# An antibody Fv against a Rhodococcus DUF3263 domain-containing protein

Target, the Rhodococcus DUF3263 domain-containing protein (possibly one domain of it): MPDIDHSMITFAKRWSPYGGGDEYILPEFGITPMLFYQRLHTTLERKFVEGLDLTTRLSLREFCARKLARNTVRVE

Starting Fv, numbered sequentially along each chain: VH: EVQLQESGPSLVKPSQTLSLTCSVTGDSPTSGNISWIRKFPGNKLEYMGYILSDGSPNYHPSLKSRISITRDTSKNQYYLQLNSVTTEDTATYYCARGTPEYWGQGTSVTVSS VL: DIVLTQSPATLSVTPGDSVSLSCRASQSIIIAVHWYQQKSHESPRLLIKYADVSLSGIPSRFSGSGSGTDFTLSINSVETEDFGMYFCQQFKNGLSTFGGGTKLEIK

The two are predicted to dock like this:
């Protein structure tokens, strides 16, 4: 029974080795890359974990943080 | 569980506008666009376009001059209009959500005099 | 503008055979490929996302592979329920296209 958080985690796990798949976020989820990474980062900070190992969780959190920082800089 | 159902006429005359409705019910575990896809008699699928959660549509370039995808959020309904149809528009029309992961049953449309 | 070319167009097999279905993109789509099955009188069914991620409830005999331009859907030991059409799909720049399909039929 996947929820939006599980779908976003699956997407990020598969795409992060290739730099994120940002051009596919809007078609897949109906939201901007900025909002996607904001929500995913928030989800990855929660204590209850649905079978996501710690190494992957921390790696994806860092990936989200880099995306959020990069997007802020690029707007300027 | 999300459910989608297409409705509209099964027969449309050439040069007329094809109008279809996608009714969406049930809880959706995913946020996403609503897409329109059609299957031609030769088992060829064509992705016609989609509408985002903010109401912004995106259309396949080959259809852009005659397609319109809209919605009514109060009814949770999505609409396809295809203008100036020809017999080449005879197909089964689907609406779908997600990847698309959730598909309607499809509605068969014949364009004939 | 991305064209997906599926081959073969028709694949005739006996249940128990293992098969591979090809999808080739006209330009790199990295892993932005999804695979669908469509049986007669049914809606398409999503099998594989992002080249190799199987959806929950999809039999383990289905697997995907590839990246860049060349993608493969493998069916290990075809069952009678597997006959039908198979489509690949890509989603680049907000535009999606389907391949022309491979018909999997009983020999």
């Amino acid at each position: 029974m996947p929820d939006i958080d599980h779908s976003m985690i699956t997407f990020a796990k598969r795409w992060s080795p290739y730099g994120g798949g940002d051009e596919y976020i809007l078609p897949e989820f109906g939201i901007t890359p900025m909002l996607f990474y904001q929500r995913l980062h928030t989800t990855l900070e929660r204590k209850f974990v649905e079978g996501l190992d710690l190494t992957t969780r921390l790696s994806l959190r860092e990936f989200c943080a880099r995306k959020l920082a990069r997007n802020t800089v690029r707007v300027e | 569980e999300v459910q989608l159902q297409e409705s509209g006429p099964s027969l449309v005359k050439p040069s007329q506008t094809l109008s279809l409705t996608c009714s969406v019910t049930g809880d959706s575990p995913t946020s996403g666009n609503i897409s329109w896809i059609r299957k031609f008699p030769g088992n060829k699928l064509e992705y016609m376009g989609y509408i985002l959660s903010d109401g912004s549509p995106n259309y396949h370039p080959s259809l852009k001059s005659r397609i319109s995808i809209t919605r009514d959020t109060s009814k949770n309904q999505y609409y396809l209009q295809l203008n100036s149809v020809t017999t080449e528009d005879t197909a089964t029309y689907y609406c779908a959500r997600g990847t698309p992961e959730y598909w309607g049953q499809g509605t068969s449309v014949t364009v004939s005099s | 503008d991305i064209v997906l070319t599926q081959s073969p167009a028709t694949l005739s097999v006996t249940p128990g055979d293992s098969v591979s279905l090809s999808c080739r993109a006209s330009q790199s789509i990295i892993i932005a490929v999804h695979w669908y099955q469509q049986k007669s009188h049914e809606s398409p069914r999503l099998l594989i996302k992002y080249a190799d991620v199987s959806l929950s409830g999809i039999p383990s005999r289905f697997s995907g592979s590839g990246s860049g331009t060349d993608f493969t859907l493998s069916i290990n030991s075809v069952e009678t329920e597997d006959f039908g059409m198979y489509f690949c799909q890509q989603f680049k720049n907000g535009l999606s296209t389907f391949g022309g399909g491979t018909k999997l039929e009983i020999k």

All structures and binding changes here are computational predictions, not experimental observations.

## VL CDR-L1 and CDR-L2 around target Arg14 and Trp15

The binder with VL I30F is predicted to underperform the starting Fv, the initial working design, by a wide margin. VL Ile30, in CDR-L1, rests against target Trp15 and Tyr18. Phenylalanine is also hydrophobic, but its broad, rigid ring may not fit where the compact isoleucine does. The mutant has no reliable pose, so its contacts are unknown, and Ile30 stays.

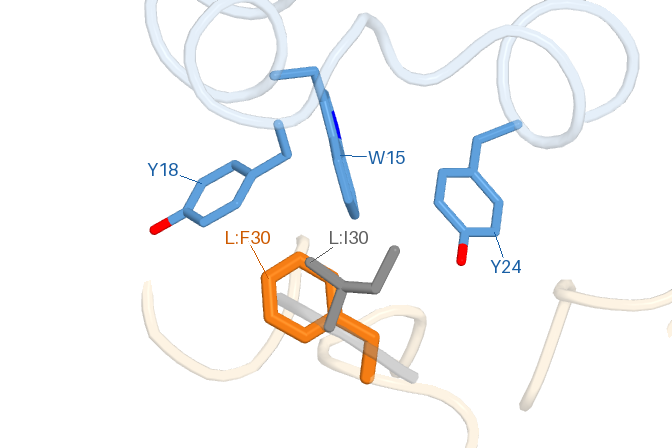
VL I30F beside target Trp15, Tyr18 and Tyr24, with the old side chain gray, the new one orange and target residues blue. Here and below, any dashes link polar atoms that lie close in one sampled model; some don't hold up in repeat predictions, and the text doesn't count them.

VL Y50K yields a binder expected to grip the target far less firmly than the working design. VL Tyr50, in CDR-L2, lies against target Phe11 and Arg14, makes a backbone hydrogen bond to Arg14 and also hydrogen-bonds to target Glu28. The mutant cannot be placed with confidence. Lysine could in principle pair with Glu28, but it offers no flat packing face and brings a positive charge near Arg14, either of which could explain the loss.

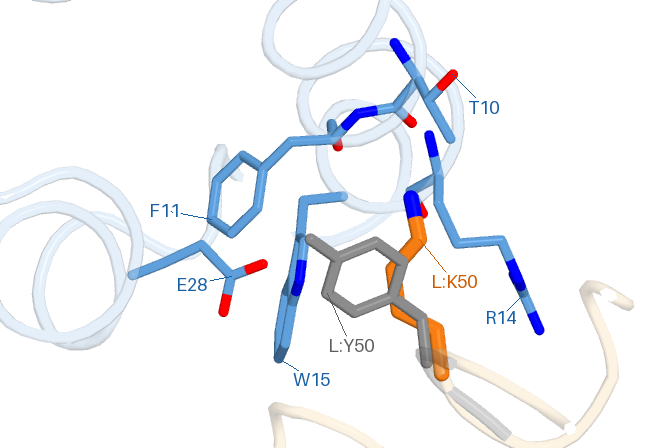
VL Y50K laid onto the working design's pose, with target Thr10, Phe11, Arg14, Trp15 and Glu28.

With VL I31M applied, predicted binding is sharply reduced. VL Ile31, in CDR-L1, nestles among target Arg14, Trp15 and Tyr18, whereas the methionine mutant finds no convincing pose. Both residues are nonpolar, so shape probably matters here: a longer, flexible chain may fill this spot less well than a branched one.

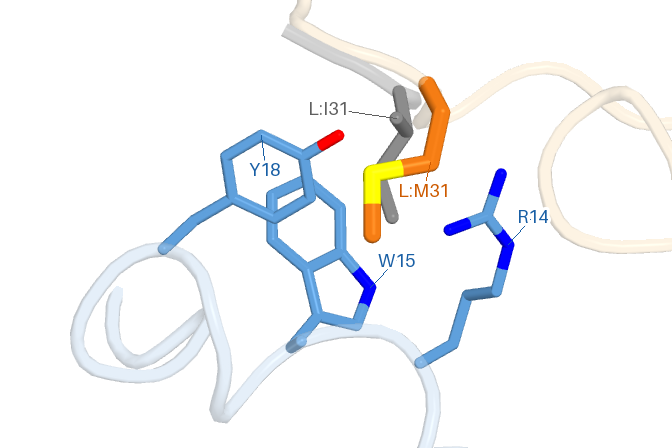
VL I31M with target Arg14, Trp15 and Tyr18.

The binder with VL Y50A is predicted to fall far short of the working design. Alanine removes the ring that meets target Phe11 and Arg14, along with the hydroxyl available to target Glu28, and no dependable complex emerges. Since alanine adds no charge, losing the tyrosine side chain appears to be damaging in itself.

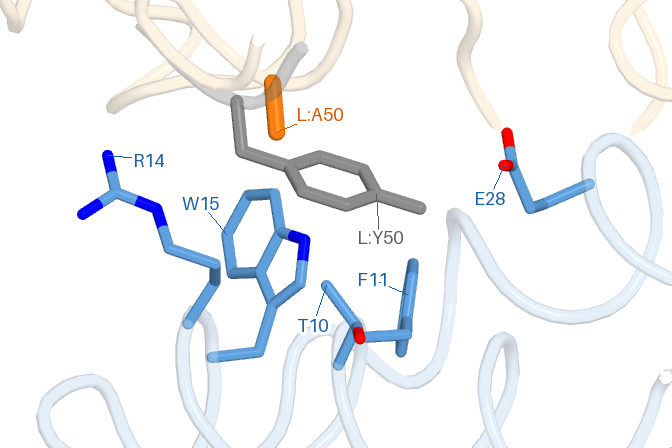
VL Y50A with target Thr10, Phe11, Arg14, Trp15 and Glu28.

## The loops around target Tyr24 and Leu26

VL I29Y with VL K92N yields a binder modelled to hold the target much less firmly. In the working design, VL Ile29 of CDR-L1 only grazes target Trp15 and Tyr24, while VL Lys92 of CDR-L3 leans on Tyr24. Tyrosine might crowd CDR-L1, and asparagine lacks the long aliphatic stretch that lysine can lay against a ring. With no trustworthy pose and two substitutions at once, the cause remains open.

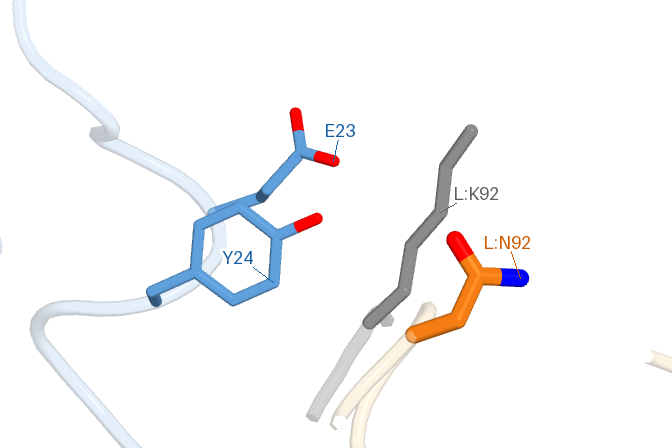
VL K92N laid onto the working design's pose, with target Glu23 and Tyr24.

With VH L52F and VL A32V applied, binding is expected to be greatly reduced. VH Leu52, in CDR-H2, makes a nonpolar contact with target Leu26, and VL Ala32, in CDR-L1, sits against target Trp15 and Tyr24. Both substitutions add bulk where the surfaces already meet. Crowding at either site is plausible, although the mutant's placement is too uncertain to show it.

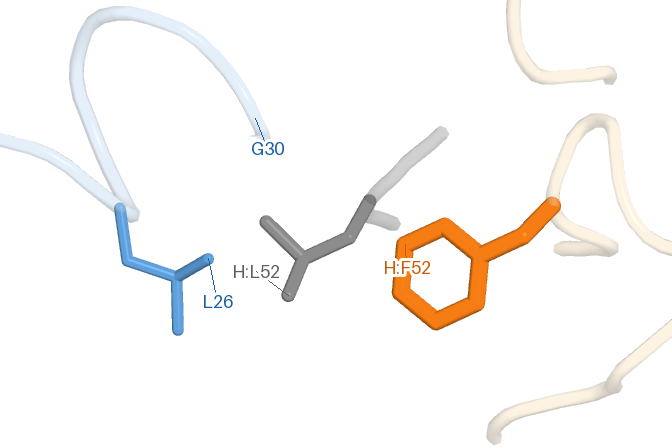
VH L52F laid onto the working design's pose, with target Leu26 and Gly30.

The binder with VL A32L and VL D52K badly underperforms the working design in the prediction. Leucine needs much more room than the VL Ala32 methyl group takes up beside target Trp15 and Tyr24. In CDR-L2, VL Asp52 forms a salt bridge with target Arg14, and lysine would set like charges together there. Either change could account for the lack of a credible pose.

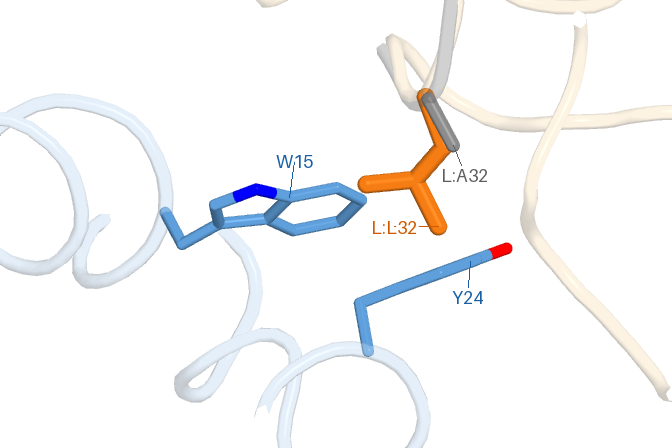
VL A32L laid onto the working design's pose, with target Trp15 and Tyr24.

## The contacts with target Phe11, Trp15 and Glu28

VL Y50H yields a binder predicted to grip the target about as firmly as the working design. Histidine keeps the packing against target Phe11 and the backbone hydrogen bond to target Arg14. It gives up tyrosine's packing against Arg14 and its hydrogen bond to target Glu28, and instead packs against and hydrogen-bonds to target Trp15. Elsewhere, VH Asn33 gains packing with target Pro27, and VL Lys92 loses its packing with target Tyr24.

Unlike lysine and alanine, histidine offers a flat ring with polar atoms, which may be what this site needs. The exchange brings no clear gain, so the working design keeps VL Tyr50.

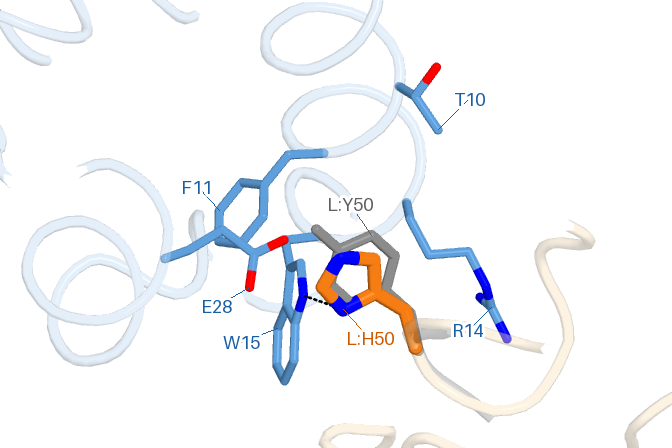
VL Y50H with target Thr10, Phe11, Arg14, Trp15 and Glu28.

With VL Y50D and VL D52M applied, computed binding drops steeply. Aspartate removes the ring that meets target Phe11 and Arg14 and puts a negative charge near target Glu28, while methionine cannot reproduce the VL Asp52 salt bridge to Arg14. No reliable pose results. Moving the acid along CDR-L2 apparently does not make up for these losses, whose separate costs are unknown.

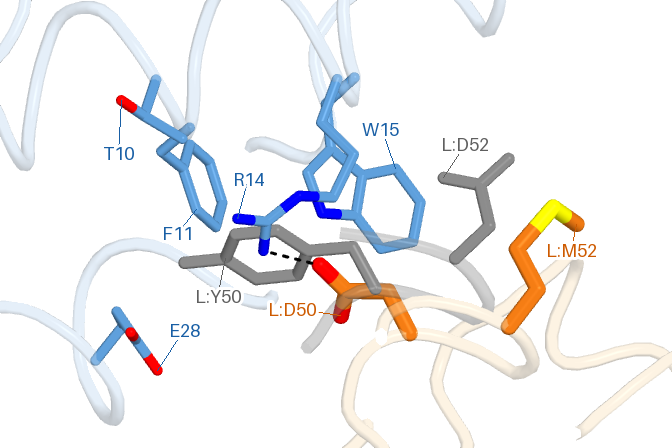
VL Y50D and VL D52M with target Thr10, Phe11, Arg14, Trp15 and Glu28.

VL I31Y with VL A32Y yields a binder with a far weaker predicted grip. VL Ile31 normally contacts target Arg14, Trp15 and Tyr18, and VL Ala32 contacts target Trp15 and Tyr24. This surface is rich in aromatic rings, but two adjacent tyrosines may simply be too large to fit against it. The model offers no firm placement from which to judge either one.

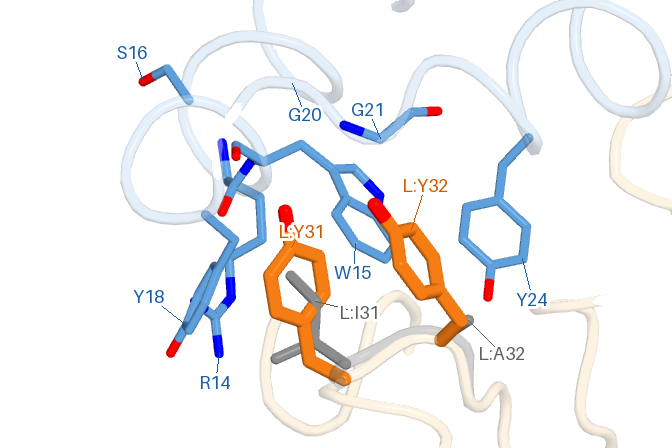
VL I31Y and VL A32Y laid onto the working design's pose, with target Arg14, Trp15, Ser16, Tyr18, Gly20, Gly21 and Tyr24.

With VH T99V and VL Y50L applied, binding is predicted to be much reduced. VH Thr99, in CDR-H3, and VL Tyr50 both hydrogen-bond to target Glu28, and neither replacement has a polar side chain. Leucine also lacks the ring that meets target Phe11 and Arg14. The pose is unresolved, but leaving the Glu28 carboxylate among nonpolar groups is one possible cost of the pair.

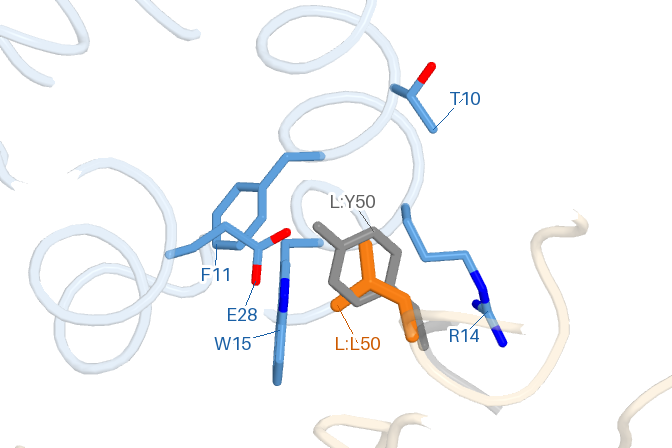
VL Y50L with target Thr10, Phe11, Arg14, Trp15 and Glu28.

The binder with VL A32G is expected to trail the working design by a long way. Glycine deletes only the methyl group that touches target Trp15 and Tyr24, yet the model no longer settles on a complex. That small contact may matter, or glycine may make CDR-L1 too flexible. The starting Fv remains the working design.

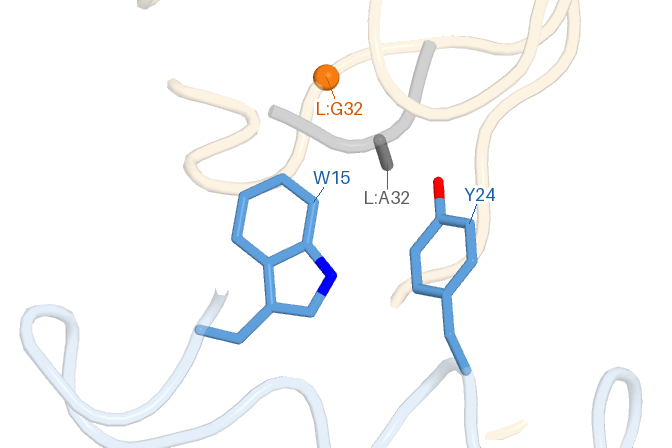
VL A32G with target Trp15 and Tyr24.

## VH CDR-H1 along target Pro27 to Phe29

The binder with VH S31K is predicted to outbind the working design. VH Ser31, in CDR-H1, only brushes target Phe29, whereas Lys31 forms a backbone-to-backbone hydrogen bond with it. VH Thr30 now packs against Phe29 too. VH Asn33 gains packing with target Pro27, and its earlier hydrogen bond to that residue's backbone gives way to one between the two backbones. The VH Thr99 bond to target Glu28 and the VL Ile30 contact with target Trp15 are lost.

Because the new bonds use main-chain atoms, the benefit may come from how the loop sits rather than from any pairing of the lysine charge. VH S31K joins the working design.

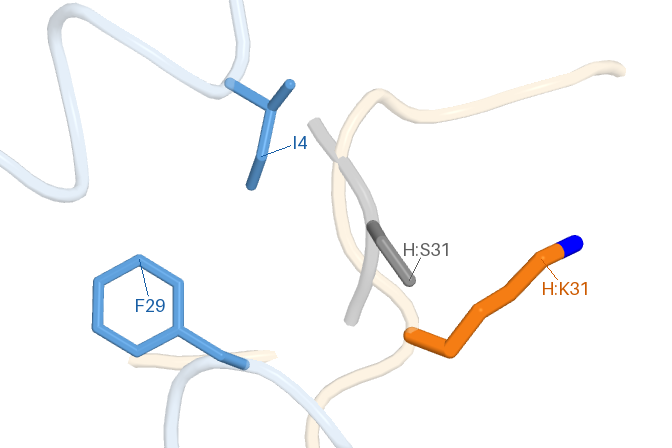
VH S31K with target Ile4 and Phe29.

VH T30F yields a binder computed to grip far less firmly than this new working design. VH Thr30 lies against target Phe29, but phenylalanine finds no lasting target contact, and the pose shifts. The backbone bonds from VH Lys31 to target Phe29 and from VH Asn33 to target Pro27 disappear, as does packing between VH Leu52 and Pro27.

In exchange, VH Thr99 bonds to target Glu28, VL Ile30 meets target Trp15 and VL Ala32 meets target Tyr24. These gains apparently do not compensate for unseating CDR-H1, and VH Thr30 stays.

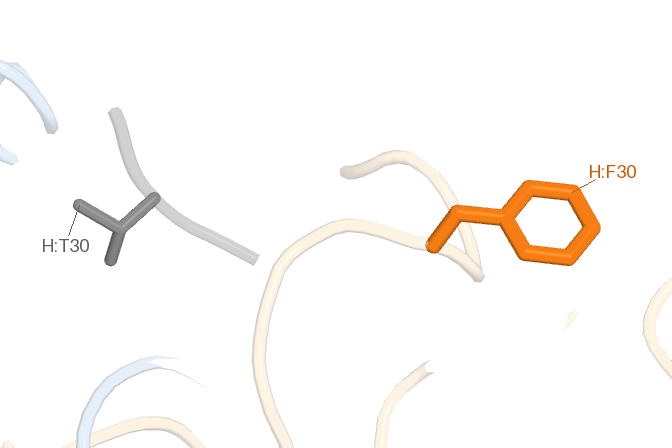
VH T30F with the working design laid onto the mutant's pose, where no target residue is close enough to be drawn.

With VH N33A and VL N93D applied, predicted binding is enhanced. VH Ala33 keeps both the backbone-to-backbone hydrogen bond and the packing with target Pro27, so neither requires the asparagine amide. VL position 93, in CDR-L3, has no persistent target contact as either asparagine or aspartate. Farther away, VL Ser56 in CDR-L2 comes to rest against target Pro2.

The contacts at the substituted sites do not explain the gain, and neither substitution can be credited alone. Both enter the working design.

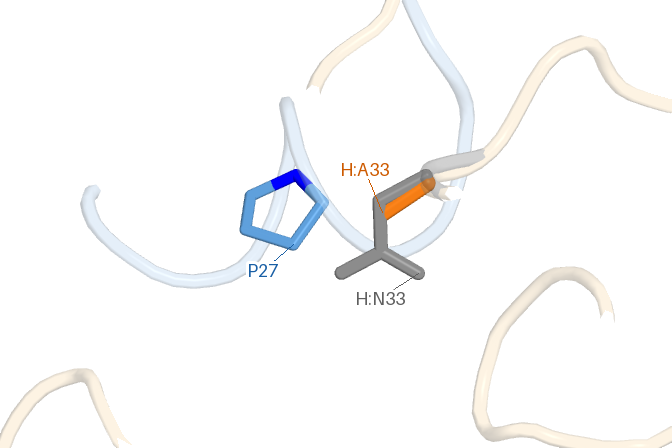
VH N33A with target Pro27.

## Charged side chains near target Phe29 and Arg14

The binder with VH K31R and VL D52E is predicted to underperform the working design severely. At this stage, VH Lys31 only skims target Phe29 and Gly30, while VL Asp52 still forms its salt bridge with target Arg14. Both substitutions preserve charge but enlarge the side chain, and the mutant has no dependable pose. Geometry therefore seems to matter at one or both sites.

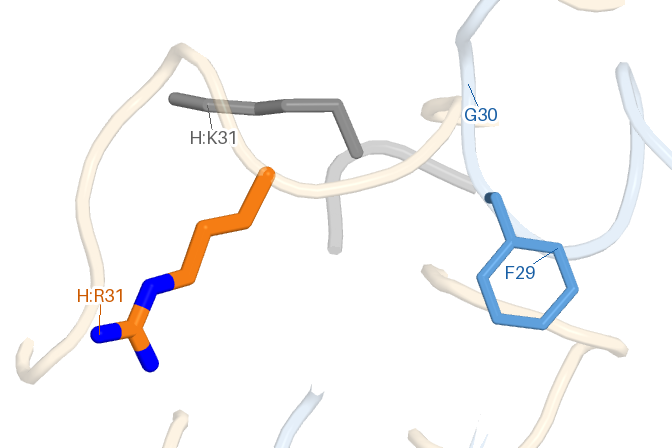
VH K31R with target Phe29 and Gly30.

VL D52E alone yields a binder expected to hold the target far less firmly. Glutamate keeps the charge that pairs VL Asp52 with target Arg14, but carries it one methylene farther out, which may spoil the salt bridge or disturb nearby packing. Again no pose is secure. This substitution is enough to account for the preceding result, leaving the effect of VH K31R unknown. VL Asp52 stays.

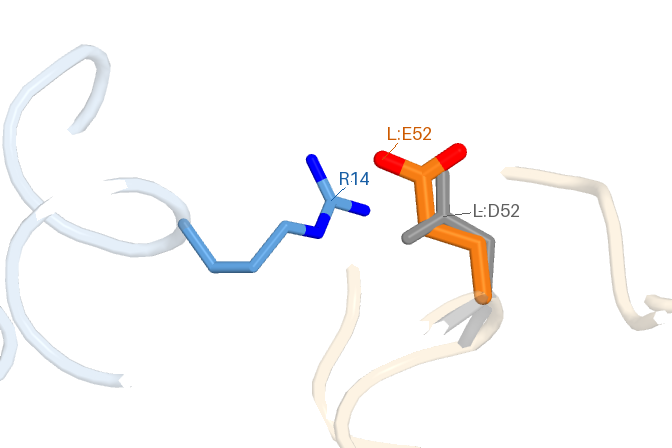
VL D52E laid onto the working design's pose, with target Arg14.

## The whole interface

The best design carries VH S31K, VH N33A and VL N93D. It is predicted to bind far better than the starting Fv, with moderate confidence in the modelled interface.

Final Fv: VH: EVQLQESGPSLVKPSQTLSLTCSVTGDSPTKGAISWIRKFPGNKLEYMGYILSDGSPNYHPSLKSRISITRDTSKNQYYLQLNSVTTEDTATYYCARGTPEYWGQGTSVTVSS VL: DIVLTQSPATLSVTPGDSVSLSCRASQSIIIAVHWYQQKSHESPRLLIKYADVSLSGIPSRFSGSGSGTDFTLSINSVETEDFGMYFCQQFKDGLSTFGGGTKLEIK

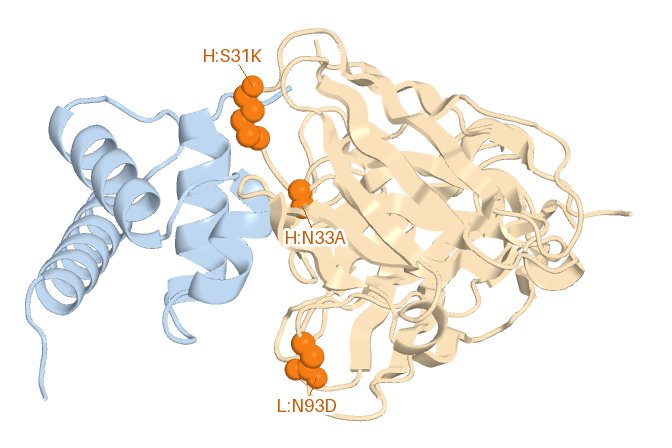
The final complex, with the target pale blue, the binder pale orange and the side chains that differ from the start as orange spheres.

On VL, the predictions favor compact nonpolar side chains against the target's aromatic patch: Ile30 against target Tyr18, Ile31 against target Arg14, Trp15 and Tyr18, and Ala32 against Trp15. VL Phe91 adds packing with target Trp15 and Tyr24. At VL position 50 they favor a ring that can hydrogen-bond, either tyrosine or histidine, and at VL position 52 a short acid paired with target Arg14. Target Glu28 has polar partners in VL Lys49, VL Tyr50 and VH Thr99, although the latter two bonds can each be traded for other contacts.

On VH, the predictions favor close contact with the target backbone from Pro27 to Gly30. VH Thr30 bonds to the backbone of target Glu28 and packs against target Phe29, the small VH Ala33 pairs with target Pro27, and VH Ser53 bonds to the backbone of target Gly30. VH Leu52 covers target Leu26 and Pro27. Lysine is favored over serine at VH position 31, despite little direct contact in the final model.

The predictions argue against phenylalanine at position 30 of either chain, methionine at VL 31, glycine at VL 32, loss of the ring at VL 50 and even the conservative glutamate at VL 52. Larger residues at VL 32 also look unfavorable, though that evidence comes only from double mutants.